# Side-chain substitutions in a minibinder against a Pluralibacter gergoviae LysM protein

The target is a LysM domain-containing protein from Pluralibacter gergoviae, possibly just one domain of it.

Target sequence: MMTDAIISPEKNAKAVITLWQESINSALNDTAWRFWDGEIQRTVDAYNKHLADTPGYQPLSGTLIKAVLWAETGARHGEWYTRPMRGGASDDDGLCAFLRGTEGGELIIPPAWKLLLLSGSVRTRPEYTLRADVGYLLKQMALFSHQSIVAAGGKIFDITVKPGDSIEKIARHQGATVEVMLRLNPGADLSRLHAGQVLKCRRASIKRCITGWRAMEAETIAQRYGSDDPLYATKLRYAFEVIEKGKAAA

Starting minibinder: MTAEEKRARFRGNREVFRVQLRAAVPAATDEEIEEALDNMEESVGEEGVGFPEVLELAIRYLRRKVAQR

A model of the two together, with the target as the first chain:
């Protein structure tokens, strides 16, 4: 009996990736692999328009999303026509929470789709599944923090400090935030308030905001979004390069 | 009918839809109602989406928002 009957992980991985790469090389000449191209472009355009003004946003590439589809499923996979971007994904709870708006979905999902990407609709229309999964990728790549946001239509008004007041009490009672009051009163020492002192105030609340973006690089996508596959980043880079070459050869 | 023509038709009926949303979800705030109306205007421009469907989805959206707070 060979003691090497269990093939080394490195040799097995190389054989698996080689077979996969052969299938990807043939994909350029197979119209089934272009099935999603129109919806990919519509999806990418909508997110790019919606997120353009968020801090540090770089436009999402249609080629990158196509490469993700090829790495996750590909046209020979049984879920290609129903859920091409998350083949065999096990974390449907996270996606459902995102679609409800509780994990950044309210910020990421374009207004035109907020009503349309409810969980039930996503299950019945495969193009909605793609839109939802791209949004979930973007959620995984976004940086969120809580910020003081001025209330819409809120006006600046005066407040007179009472004995026993602190800036925290005033902000709480007036529906403001300490940060906004600091900005409105730059010459005041808000840690030492005096009774009768007049401060500028404005209604504000703490709200979740997008404050930045992780780079859309293969290793980061593999870590934060991709299927549990140690070869994922390698597959994604390879598919991306094949798709790019296909554009140049046209 | 183009997407922009559908949105314009929605804008011409915005007050009717506001009344319907207010009646269906009395607990919704004015801010939530206006947000839902803005989302409806954008959604009616999508392919294969009609005004009755968008109204039903907006009511569901508002009920969910009220329930979450």
């Amino acid at each position: 009996m060979m003691t090497d009957a269990i093939i080394s992980p490195e040799k097995n991985a190389k054989a698996v990736i080689t077979l996969w790469q052969e299938s990807i090389n043939s994909a350029l000449n197979d119209t089934a692999w272009r099935f999603w191209d129109g919806e990919i472009q519509r999806t990418v355009d909508a997110y790019n328009k919606h997120l353009a003004d968020t801090p540090g946003y770089q436009p999402l590439s249609g080629t990158l999303i196509k490469a993700v589809l090829w790495a996750e499923t590909g046209a020979r996979h049984g879920e290609w026509y129903t859920r091409p971007m998350r083949g065999g994904a096990s974390d449907d709870d996270g996606l459902c929470a995102f679609l409800r708006g509780t994990e950044g979905g309210e910020l990421i999902i374009p207004p035109a789709w907020k009503l349309l990407l409810l969980s039930g609709s996503v299950r019945t229309r495969p193009e909605y599944t793609l839109r939802a999964d791209v949004g979930y990728l973007l959620k995984q790549m976004a940086l969120f923090s809580h910020q003081s946001i001025v209330a819409a239509g809120g006006k600046i008004f005066d407040i007179t400090v009472k004995p026993g007041d602190s800036i925290e009490k005033i902000a709480r009672h007036q529906g403001a935030t300490v940060e906004v009051m600091l900005r409105l009163n730059p010459g005041a020492d808000l840690s030492r308030l005096h009774a009768g002192q007049v401060l500028k105030c404005r209604r504000a609340s703490i709200k979740r905001c997008i404050t930045g973006w992780r780079a859309m690089e293969a290793e980061t996508i593999a870590q934060r979004y991709g299927s549990d596959d140690p070869l994922y980043a390698t597959k994604l880079r390879y598919a991306f390069e094949v798709i790019e070459k296909g554009k140049a050869a046209a | 009918m183009t997407a922009e023509e559908k949105r314009a038709r929605f804008r011409g009926n915005r007050e009717v839809f506001r009344v319907q949303l207010r009646a269906a979800v009395p607990a919704a705030t004015d801010e939530e109602i206006e947000e839902a109306l803005d989302n409806m205007e954008e959604s009616v421009g999508e392919e294969g989406v009609g005004f009755p469907e968008v109204l039903e989805l907006a009511i569901r959206y508002l009920r969910r928002k009220v329930a979450q707070r």

All structures and binding effects here are predictions, not measurements, and they may be mistaken.

Step 1. S43D underperforms the starting design in silico by a wide margin. Binder S43, in helix 2, hydrogen-bonds to the backbone of target A112, whereas the aspartate variant yields no reliable binding pose. A larger, charged group may be hard to accommodate so close to the target's main chain. The starting design remains the reference, the best design so far.

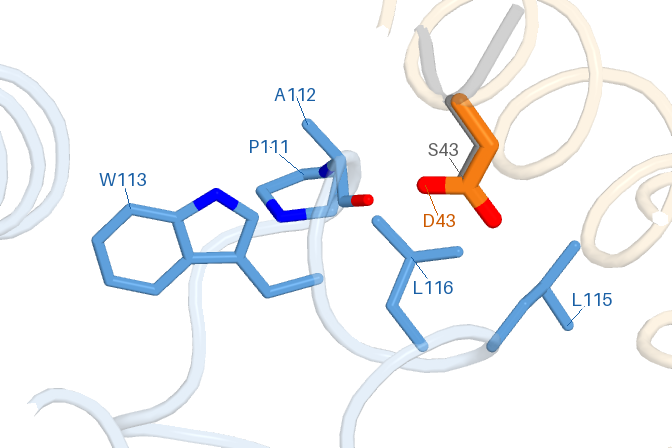
S43D overlaid on the reference pose near target P111, A112, W113, L115 and L116, with the old side chain gray, the new one orange and target residues blue. The close-ups each come from a single predicted structure, whose polar contacts are dashed; the text goes by what most predictions agree on, which may be fewer bonds.

Step 2. R64M is computed to be strongly favorable. In helix 3, binder R64 lies against target R100. Methionine keeps that contact and also reaches target L118, while binder A58 loses its contact with target L115. The gain plausibly comes from removing a positive charge beside another arginine and offering the leucine a flexible, nonpolar partner. This variant becomes the reference.

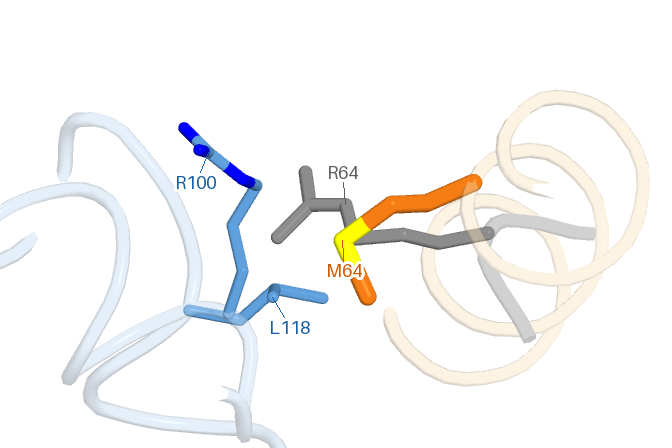
R64M with target R100 and L118.

Step 3. V54I+R60K comes out ahead in the prediction. Both helix 3 positions only graze the target: isoleucine extends the reach of position 54 from target L115 to L116 as well, and lysine stays near target L118 but no longer brushes S119. Elsewhere, binder A58 and Q68 gain contacts, while E46, V49 and Y61 lose some. These mixed shifts do not clearly explain the gain, and neither substitution can be credited alone. Both are carried forward.

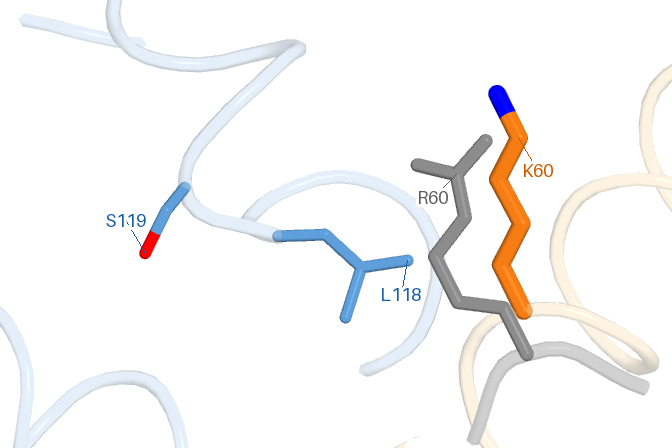
R60K with target L118 and S119.

Step 4. The calculation strongly disfavors E42I+M64E. In the reference, binder E42 in helix 2 rests against target P111 and A112, and M64 against target R100 and L118. The variant cannot be placed on the target with confidence. Glutamate at 64 could in principle pair with R100, but it would also bring charge to a leucine, and this step cannot separate that effect from the change at 42. The reference stands.

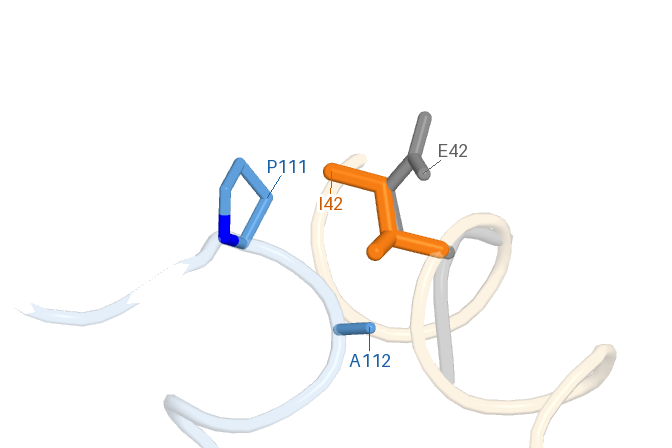
E42I superimposed on the reference pose, with target P111 and A112.

Step 5. E46K+Q68L falls far behind in the prediction. Binder E46, in a loop, nestles against target A112, W113 and L116 and hydrogen-bonds to W113, while Q68 touches target R100. No dependable pose emerges for the variant. The charge reversal is a reasonable suspect, since E46 forms a salt bridge with target R131 in the starting design, but Q68L may contribute too. Neither is kept.

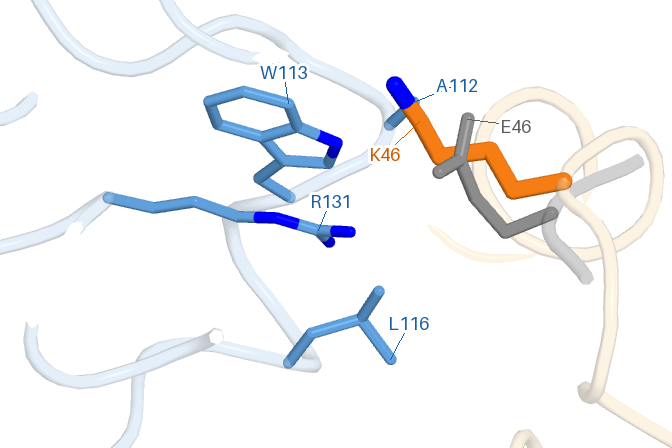
E46K laid onto the reference pose, with target A112, W113, L116 and R131.

Step 6. S43A performs about as well as the reference in silico. Alanine gives up the hydrogen bond to the target A112 backbone and only skims A112 and L115. Binder V49 and Y61 pick up contacts with target L116 and L118, respectively, and A58 loses L115. The hydrogen bond thus appears dispensable, and small size may matter more here. The reference keeps its serine.

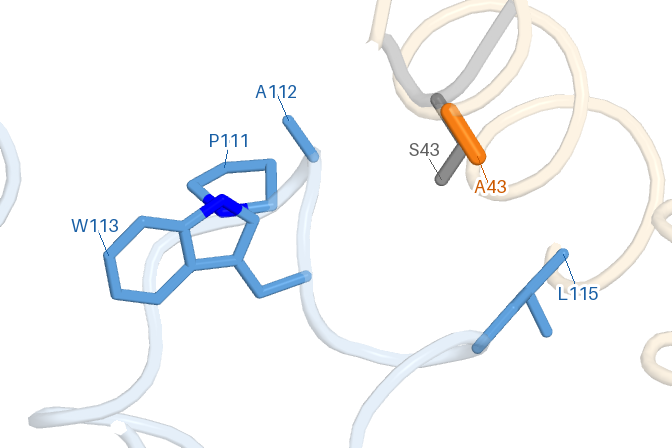
S43A with target P111, A112, W113 and L115.

Step 7. E42I alone is computed to be highly unfavorable. Isoleucine meets target P111 and A112 just as glutamate does, and only binder A58's contact with target L115 disappears, so the contacts do not explain the drop. Glutamate's charge or its unbranched shape near the backbone may matter. This substitution could account for step 4 by itself, leaving the effect of M64E unknown. The reference is unchanged.

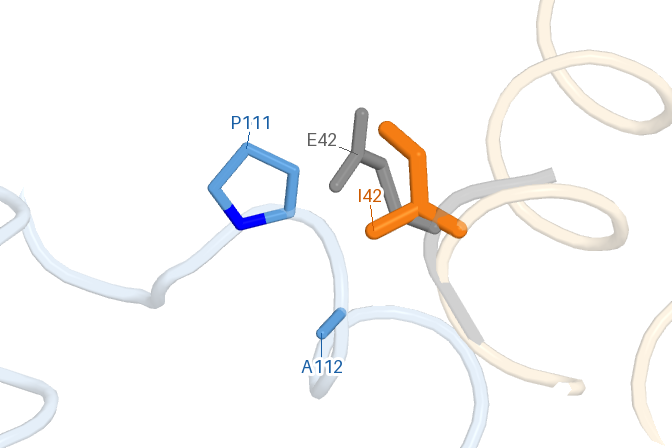
E42I with target P111 and A112.

Step 8. With K60E+Y61L, the design underperforms heavily in silico. Glutamate at 60 sits more snugly against target L118 than lysine does, and leucine at 61 keeps tyrosine's contact with target L115. Binder E46 regains its salt bridge to target R131, but N39 loses target K114, M64 loses L118 and Q68 loses R100. The pair may shift how the helices sit, although the responsible substitution is unclear. Both are dropped.

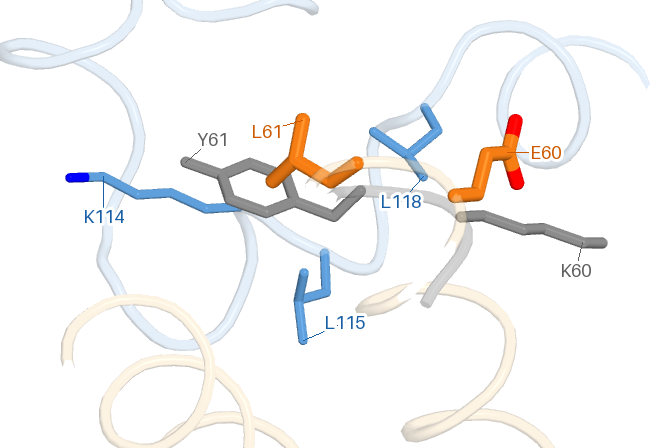
Y61L and K60E with target K114, L115 and L118.

Step 9. S43Q is sharply disfavored by the calculation. Serine's hydrogen bond to target A112 gives way to a complex with no trustworthy pose. Glutamine is neutral, so charge cannot be the whole problem at binder position 43. Since alanine is tolerated, crowding is the likelier cause. Serine stays.

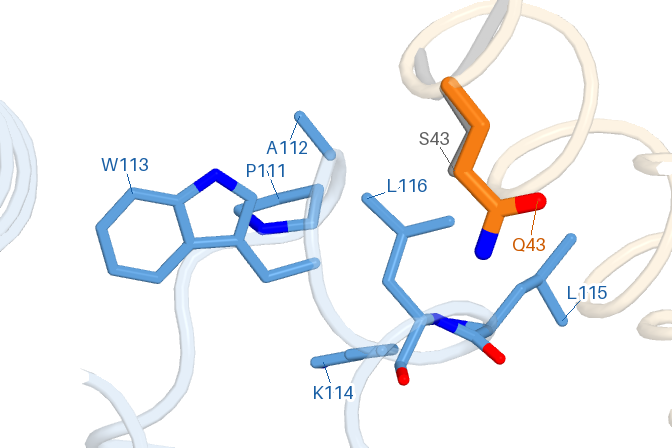
S43Q overlaid on the reference pose, with target P111, A112, W113, K114, L115 and L116.

Step 10. L57M+M64S comes out far behind in the prediction. In the reference, binder L57 leans on target L115, and M64 spans target R100 and L118. The variant has no well-defined placement. Serine is probably too short and polar to replace methionine's packing, and methionine at 57 may fit less neatly than leucine, but the two effects are not separated. The reference is retained.

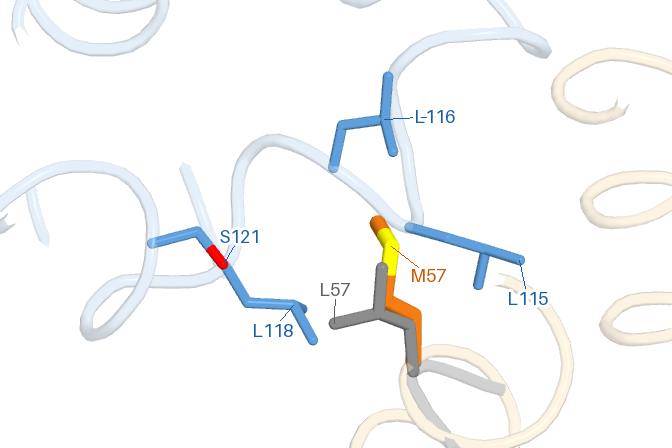
L57M superimposed on the reference pose, with target L115, L116, L118 and S121.

Step 11. S43N+Q68R is computed to be very unfavorable. It alters the binder residues that meet target A112 and R100, and leaves the pose uncertain. Asparagine would fit the pattern of larger residues faring poorly at 43, while arginine at 68 could be repelled by target R100. Either might be responsible, and neither is carried forward.

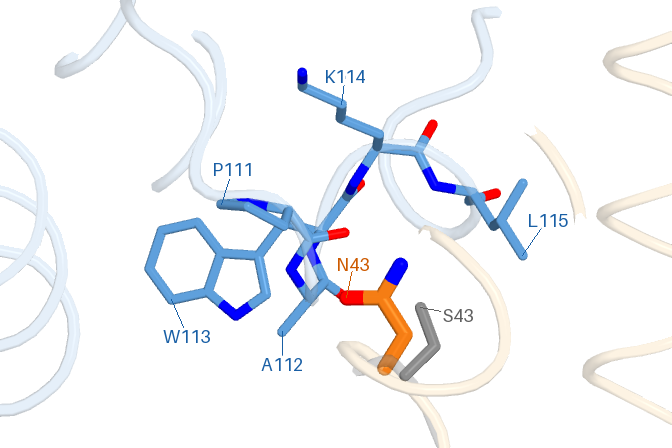
S43N laid onto the reference pose, with target P111, A112, W113, K114 and L115.

Step 12. E35Y+N39L outperforms the reference in silico. In helix 2, binder E35 has no stable contact with the target, whereas tyrosine hydrogen-bonds to target K114. Leucine at 39 keeps asparagine's contacts with target K114 and L115 and adds P111, a largely nonpolar surface that should suit it. Binder E46, V49 and K60 also gain contacts with target R131, L116 and L118, respectively, while A58 and Q68 lose theirs. The credit belongs to the pair, which enters the reference.

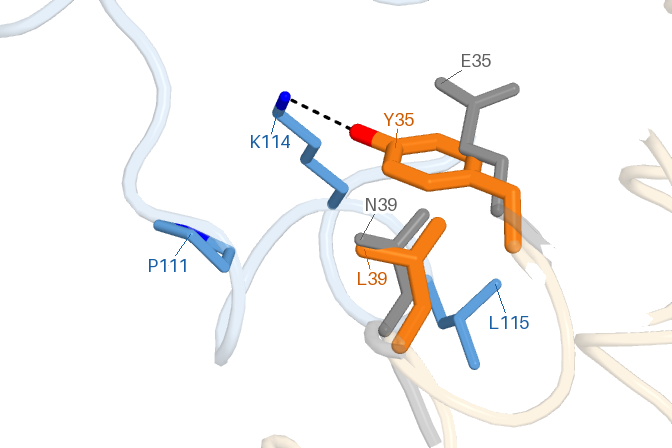
N39L and E35Y with target P111, K114 and L115.

Step 13. The calculation disfavors R9V by a large margin. Binder position 9, in helix 1, makes no lasting target contact as either arginine or valine. Yet binder V49 loses target L116, and L57 loses both L115 and L116. The effect seems indirect: valine is a poorer helix former and may disturb the fold that positions those residues. R9 is retained.

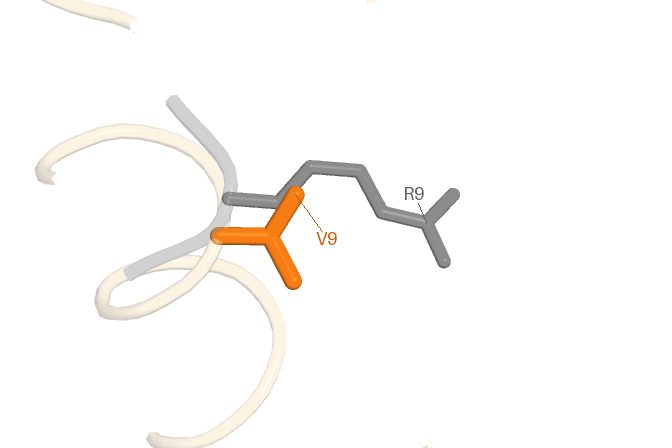
R9V, with no target residue close enough to be drawn.

Step 14. L39I+A58F substantially underperforms in silico. Binder L39 covers target P111, K114 and L115, and A58 only brushes L115; with both changed, no convincing pose is found. Isoleucine branches closer to the backbone and may not reproduce leucine's fit, while phenylalanine may overfill the space near L115. Their separate effects are unknown, and the reference holds.

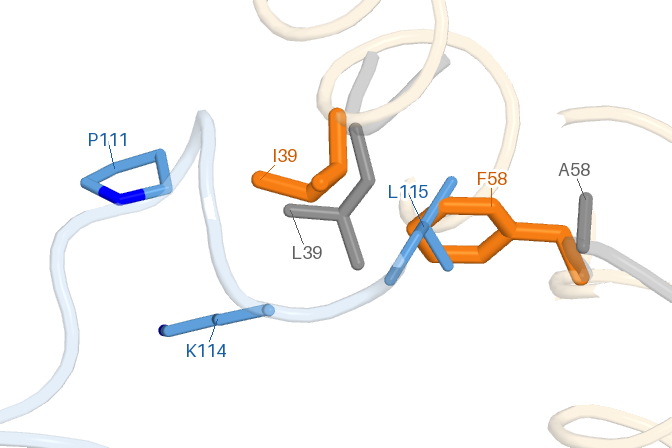
L39I and A58F overlaid on the reference pose, with target P111, K114 and L115.

Step 15. S43A, now in the reference containing Y35 and L39, comes out roughly level in the prediction. Alanine again trades the backbone hydrogen bond for light contact with target A112 and L115. Seeing this in a second background supports the inference that position 43 mainly needs to be small. The reference is unchanged.

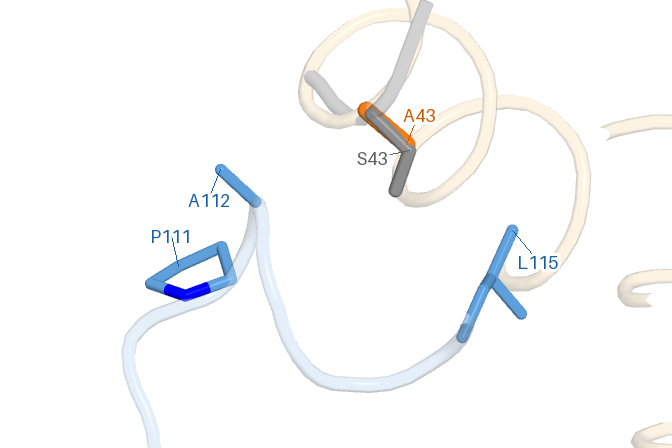
S43A with target P111, A112 and L115.

The best design overall comes from step 12 and carries E35Y+N39L+V54I+R60K+M64, where M64 is the R64M substitution from step 2. It far outperforms the starting design in silico, and its interface is predicted with confidence.

Final minibinder: MTAEEKRARFRGNREVFRVQLRAAVPAATDEEIEYALDLMEESVGEEGVGFPEILELAIKYLRMKVAQR

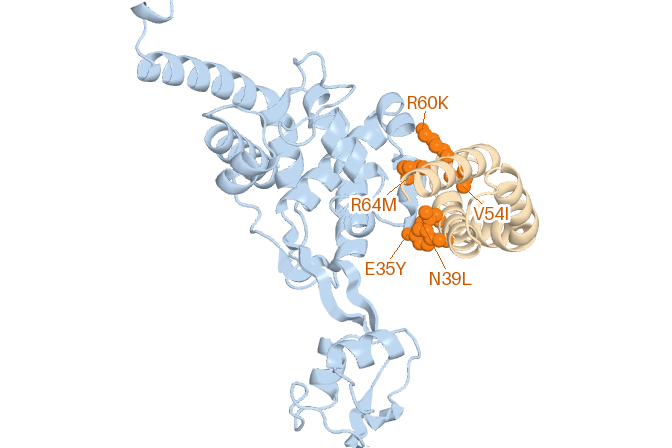
The whole final complex, with the target pale blue, the binder pale orange and side chains that differ from the start as orange spheres.

The predictions favor a binder that covers the target's mostly nonpolar stretch from P111 to L118 with well-fitted side chains. Binder L39, V49, L57 and Y61 provide much of this packing, supported by I54 and K60. At position 64, methionine is strongly favored over arginine between target R100 and L118, the only gain traced to a single substitution.

Around that patch, the favored design makes polar contacts: binder Y35 with target K114, E46 with W113 and R131, E53 with R125, and K65 with the R100 backbone. Position 42 prefers glutamate to isoleucine, and position 43 calls for a small residue, serine or alanine.

The calculations argue against larger side chains at 43 and against valine at 9, even though that position lies off the interface. With less certainty, because these changes come only in pairs, they also discourage a positive charge at 46, bulk at 58, and serine or glutamate at 64.